Biochemist: The target is a nucleotidyltransferase family protein from Hyphomicrobiales.

Its sequence is: MTTFSMIREFADKLERMAACLNKLDEEWMVFGGAALALHGIASHPLKDVDVVLTDAAAVQLNRMFSWENHADRNSDRFRSVFLFRPDFGAVPVELLGGFKVKKNEDWISVDCSDTVSVVVGAQSVFIPTRSRLASIFRLCGREKDLHRARLLAHPR

The starting minibinder is: SPMREMTIAILKPIIAVINRLLERVYMNAGRPSPPVRKGDPPSGLTPEEQAAVTARNERIARALERIGSALERRLERLEAQ

The structures and binding effects here are all model predictions, so experiments might show something different.

In the binder's first helix, M27 rests against target F10, A11, L38 and V120. How does M27->I change affinity?

Structural biologist: It probably lowers it sharply, leaving no reliable bound arrangement. Isoleucine is shorter and branches near the backbone, so it may fail to reach into this hydrophobic pocket as flexible methionine does.

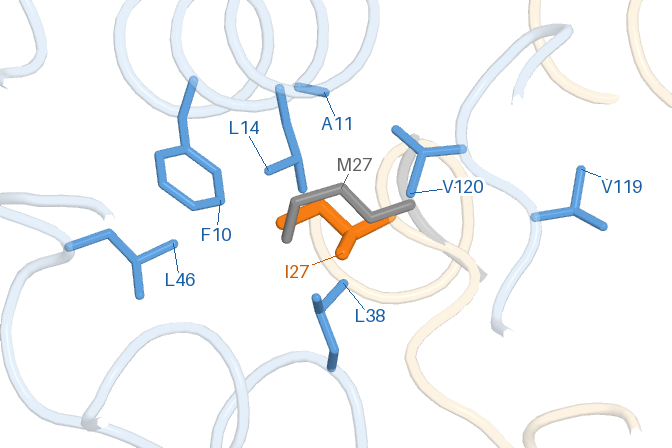
Binder edit M27->I, with the old side chain gray, the new one orange, and target residues including F10, A11, L38 and V120 blue. Only one of the repeated predictions is pictured each time, with dashes for its possible hydrogen bonds; a bond that most other predictions lack is treated as absent in the text.

Biochemist: Binder R20, in the same helix, contacts target S43. Evaluate the effect of R20->A.

Structural biologist: Predicted affinity decreases greatly, and the candidate cannot be placed on the target with confidence. The contact with target S43 hardly explains so large a loss.

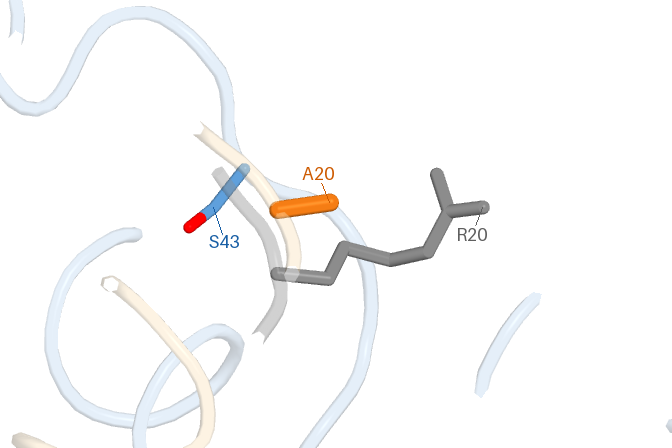
Binder edit R20->A, with target S43.

Biochemist: Binder Y26, also in the first helix, lies against target I7 and R8. Is it true that Y26->L would leave binding unaffected?

Structural biologist: No, predicted binding rises, making this the best design so far. Leucine keeps those contacts and adds target A11, perhaps because it fits against the target helix better than a bulky ring. Elsewhere, binder I15 meets target F4, binder E65 moves from target F4 to R8, and binder E72 gains a hydrogen bond to the backbone of target T3.

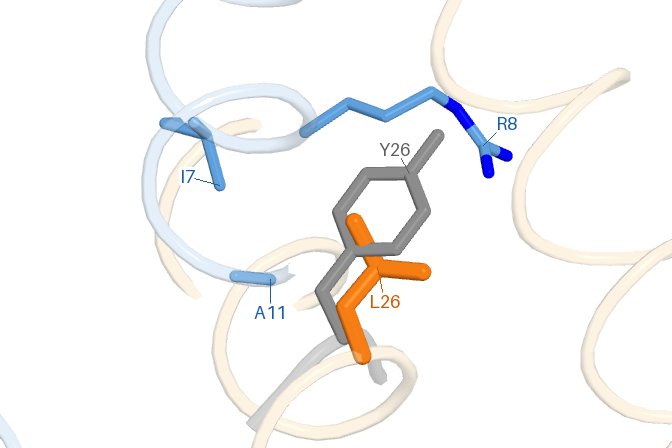
Binder edit Y26->L, with target I7, R8 and A11.

Biochemist: We carry L26 forward. In the binder's second helix, E72 hydrogen-bonds to target T3 and touches F4. Could E72->V boost binding?

Structural biologist: No, modelled binding stays level. Valine still touches target F4, but the hydrogen bonds go, as do the contacts of binder I15 with target F4 and binder L26 with target A11. Those bonds may gain little over bonds to water.

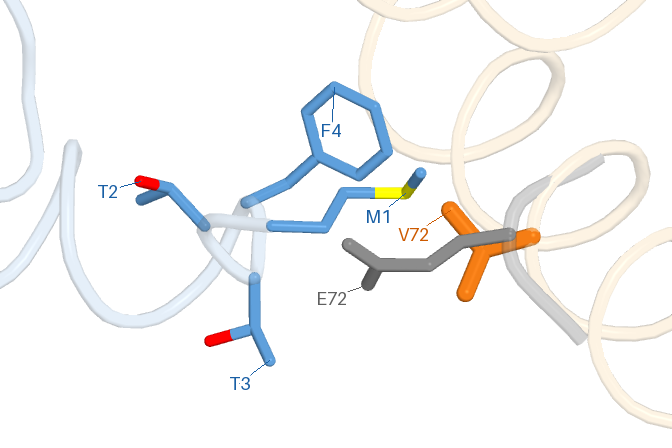
Binder edit E72->V, with target T2, T3 and F4.

Biochemist: Binder loop residue R31 only grazes target S117 and V118. How does R31->M change affinity?

Structural biologist: It probably leaves it unchanged. Methionine makes the same glancing contact, suggesting that neither side chain contributes much.

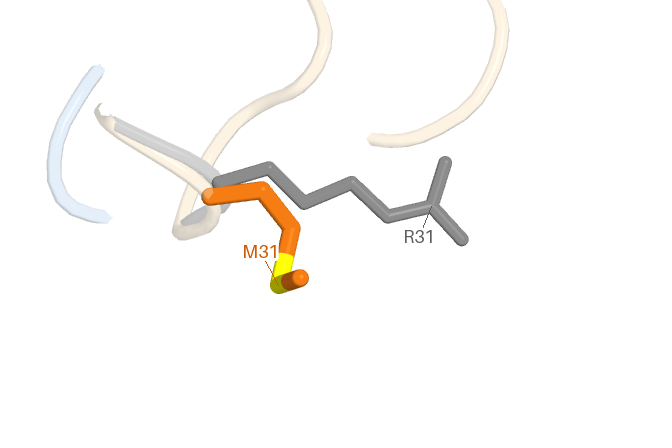
Binder edit R31->M, with no target residue near enough to draw.

Biochemist: E23, in the binder's first helix, leans on target I7. Evaluate E23->D.

Structural biologist: There is no discernible effect on computed affinity. The shorter aspartate only brushes target I7 and H44, so glutamate's closer packing seems dispensable.

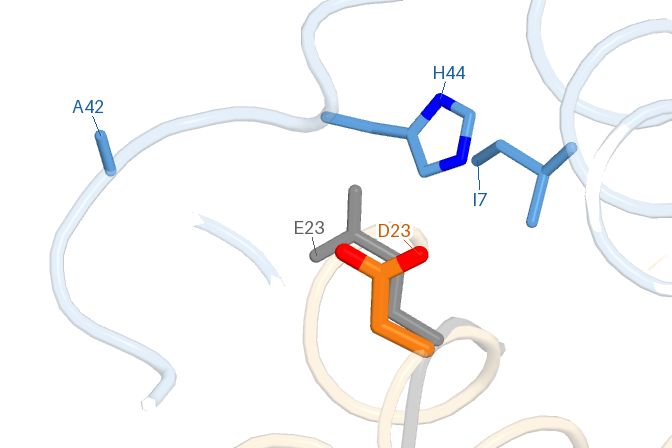
Binder edit E23->D, with target I7, A42 and H44.

Biochemist: E65, in the binder's second helix, lies against target R8 and forms a salt bridge with it. Would E65->W leave binding unaffected?

Structural biologist: No, predicted binding drops steeply, and no dependable complex emerges. Tryptophan cannot pair with arginine's charge as glutamate does, and its large ring may also crowd the interface.

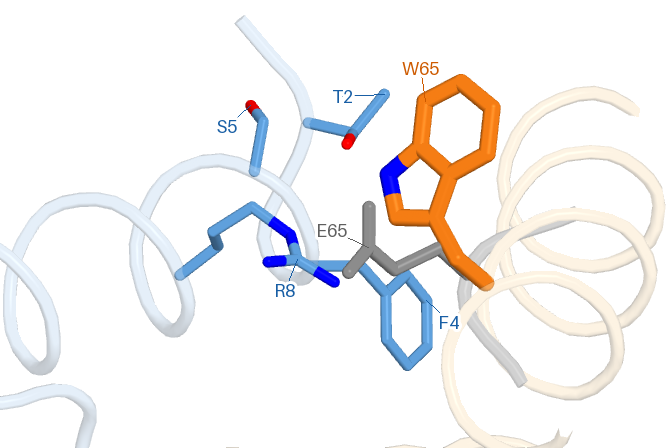
Binder edit E65->W, with target T2, F4, S5 and R8.

Biochemist: Binder loop residue N28 hydrogen-bonds to the backbone of target V119. Could N28->Y strengthen binding?

Structural biologist: No, it is expected to reduce binding. Tyrosine bonds to target V119 through its own backbone, but the backbone hydrogen bonds from binder G30 to target L38 and binder S33 to target S117 disappear. Accommodating the ring may pull the loop out of alignment.

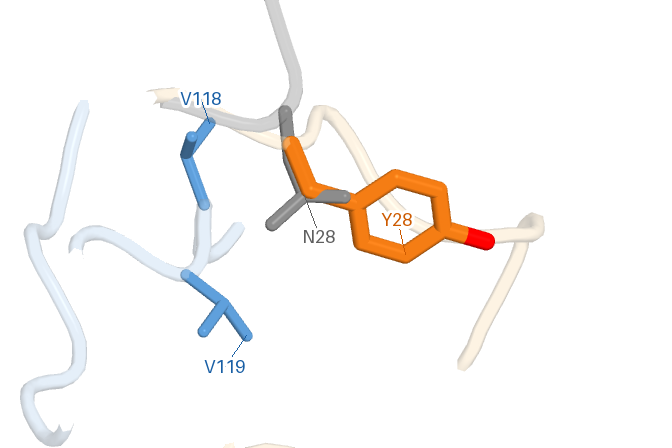
Binder edit N28->Y, with target V118 and V119.

Biochemist: I18, in the binder's first helix, touches target F4. How does I18->L change affinity?

Structural biologist: It raises predicted affinity greatly, and this candidate becomes the best design so far. Leucine also contacts target F4, while binder N19 gains a hydrogen bond to target T3. Leucine generally suits helices better and branches farther from the backbone, which may let this stretch settle against the aromatic ring.

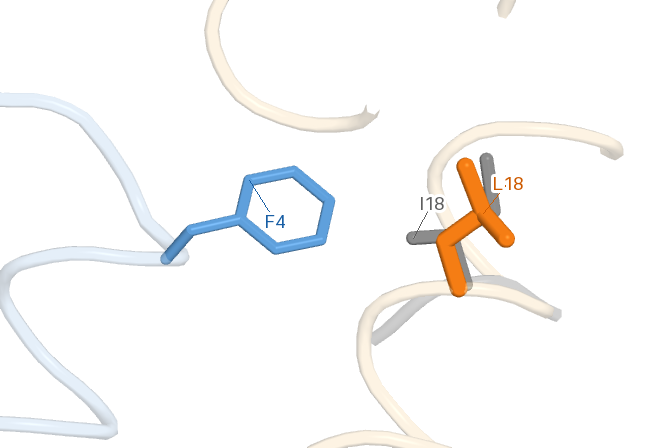
Binder edit I18->L, with target F4.

Biochemist: The binder now carries L18 and L26, the latter contacting target I7, R8 and A11. Evaluate L26->K.

Structural biologist: Modelled affinity decreases sharply. Lysine keeps target A11 and forms a salt bridge with target D12, but loses the other packing, and the binder shifts. Binder A29 leaves target L38, and binder E58 loses its salt bridge to target R8. The new charge pair apparently cannot replace leucine's hydrophobic fit.

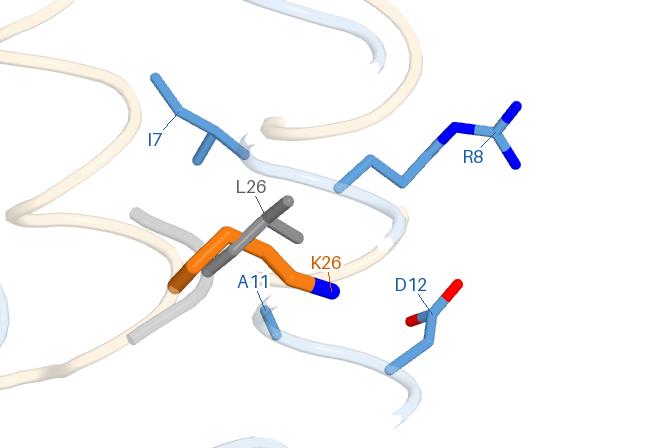
Binder edit L26->K, with target I7, R8, A11 and D12.

Biochemist: Binder loop residue S33 pairs with target S117, backbone to backbone. Is it true that S33->L would leave binding unaffected?

Structural biologist: Yes, it is essentially unaffected in the prediction. The hydrogen bond persists, presumably because leucine offers the same backbone groups.

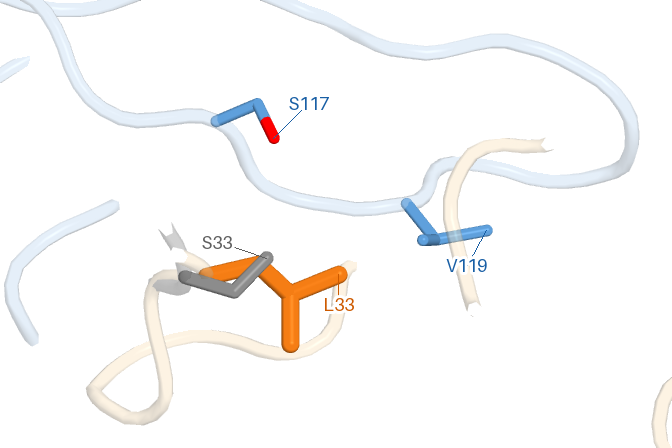
Binder edit S33->L, with target S117 and V119.

Biochemist: Back to binder N28 and its hydrogen bond to the backbone of target V119. Could N28->G boost binding?

Structural biologist: No, computed binding stays level. Glycine loses that bond and only skims target L38, V118 and V119. The bond therefore seems optional, which points to bulk as tyrosine's problem.

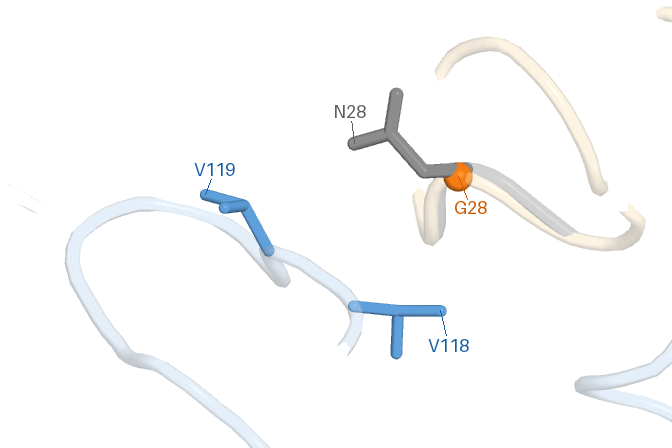
Binder edit N28->G, with target V118 and V119.

Biochemist: The binder's own S43, in the loop, has no lasting contact with the target. How does S43->G change affinity?

Structural biologist: It probably stays the same. Glycine makes no stable contact either, and any added flexibility seems harmless here.

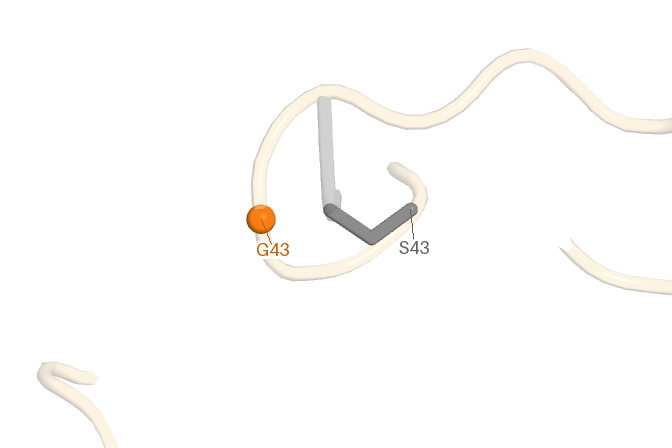
Binder edit S43->G, with no target residue within drawing range.

Biochemist: Consider again binder E65, the salt-bridge partner of target R8. Evaluate E65->R.

Structural biologist: Predicted affinity decreases. Arginine lies against target F4 and R8, but puts a positive charge beside another, and binder N19 loses its hydrogen bond to target T3. Together with the tryptophan result, this suggests that the negative charge matters.

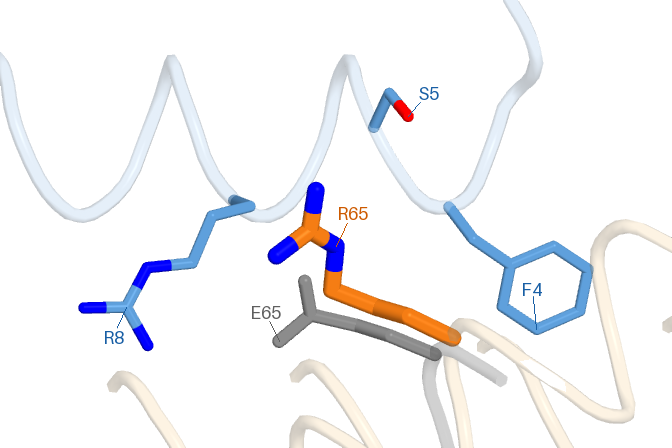
Binder edit E65->R, with target F4, S5 and R8.

Biochemist: Binder loop residue R37 makes no consistent contact with the target. Would R37->E leave binding unaffected?

Structural biologist: Yes, modelled binding is essentially unchanged. Glutamate finds no steady partner either, which likely explains why this charge reversal is tolerated.

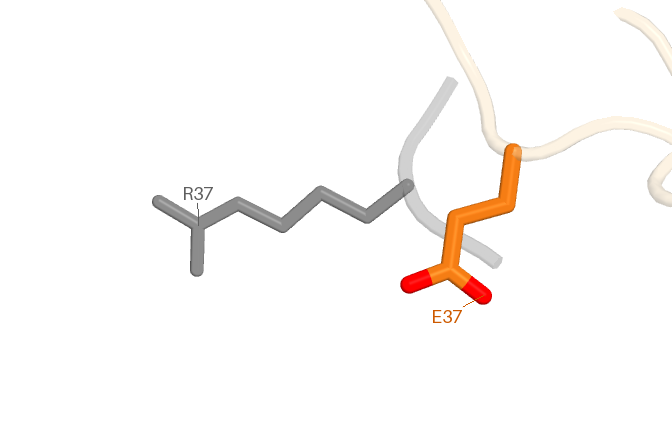
Binder edit R37->E, with no target residue close enough to show.

Biochemist: P35, in the binder's loop, sits against target T115 and F126. Could P35->V improve binding?

Structural biologist: No, binding is expected to stay level. Valine keeps both contacts and adds target V116. Either compact nonpolar residue seems to suit this strand surface.

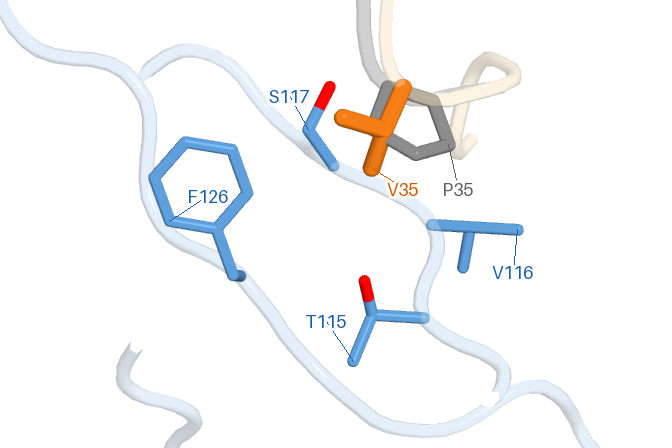
Binder edit P35->V, with target T115, V116, S117 and F126.

Biochemist: I15, in the binder's first helix, contacts target F4. How does I15->V change affinity?

Structural biologist: It probably leaves it unchanged. Valine still reaches target F4, so isoleucine's extra carbon appears unnecessary. The backbone of binder S33 gains a hydrogen bond to target S117, without evident benefit.

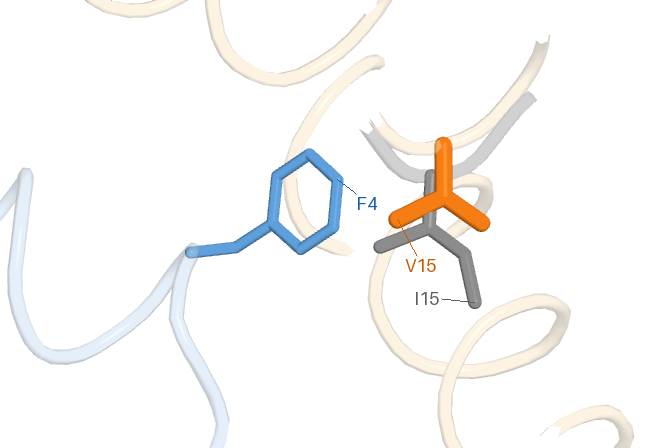
Binder edit I15->V, with target F4.

Biochemist: In the best design so far, binder R20 only brushes target S43. Evaluate R20->S.

Structural biologist: There is no discernible effect on predicted affinity, although serine has no sustained target contact. Arginine thus seems unnecessary here. The large loss with alanine comes in a binder lacking L18 and L26, so the background may matter, but the contacts do not explain the difference.

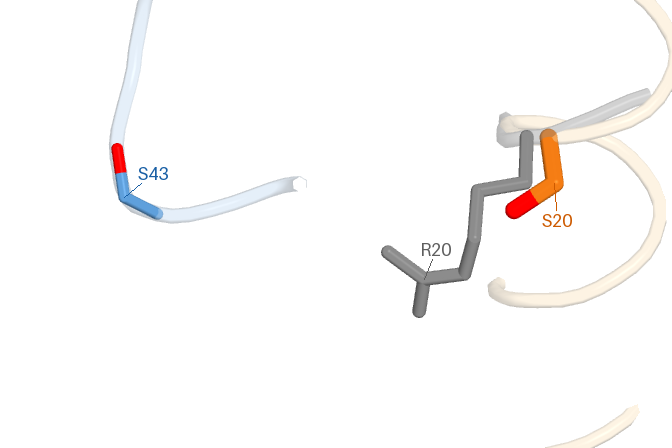
Binder edit R20->S, with target S43.

Biochemist: Which candidate is best overall?

Structural biologist: The one carrying only Y26->L + I18->L, which is predicted to bind far better than the start.

Its sequence is: SPMREMTIAILKPIIAVLNRLLERVLMNAGRPSPPVRKGDPPSGLTPEEQAAVTARNERIARALERIGSALERRLERLEAQ

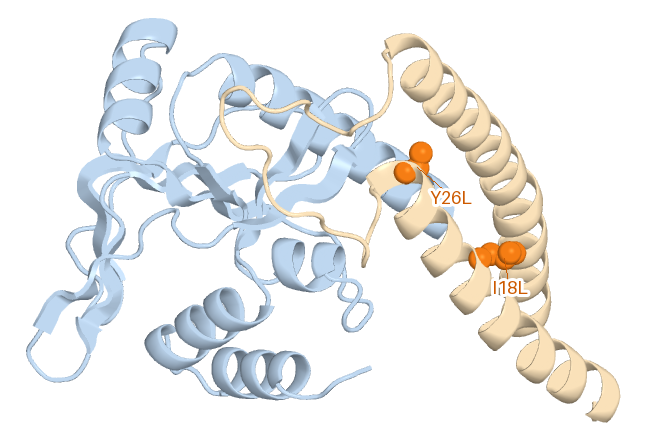
The whole final complex, with the target pale blue, the binder pale orange, and the side chains from Y26->L + I18->L as orange spheres.

Biochemist: What does this target want from a binder?

Structural biologist: The predictions favor well-fitted hydrophobic side chains along the binder's first helix: leucine at 18 against target F4, leucine at 26 against target I7, R8 and A11, and methionine at 27 among target F10, A11, L38 and V120. Binder N19 and L22 also cover target F4 and I7, though no edit tests them. In the binder's second helix, glutamate is favored at 65, joining E58 in pairing with target R8.

The binder's loop appears to rely largely on its backbone, with G30 bonding to target L38 and S33 to target S117. The edits at binder positions 15, 23, 31, 33, 35, 37, 43 and 72 make little predicted difference.

The predictions argue against giving the binder isoleucine at 27, lysine at 26, a bulky ring at 28, or a large aromatic or positive residue at 65. Alanine at 20 also calls for caution, although serine there is tolerated in the final design.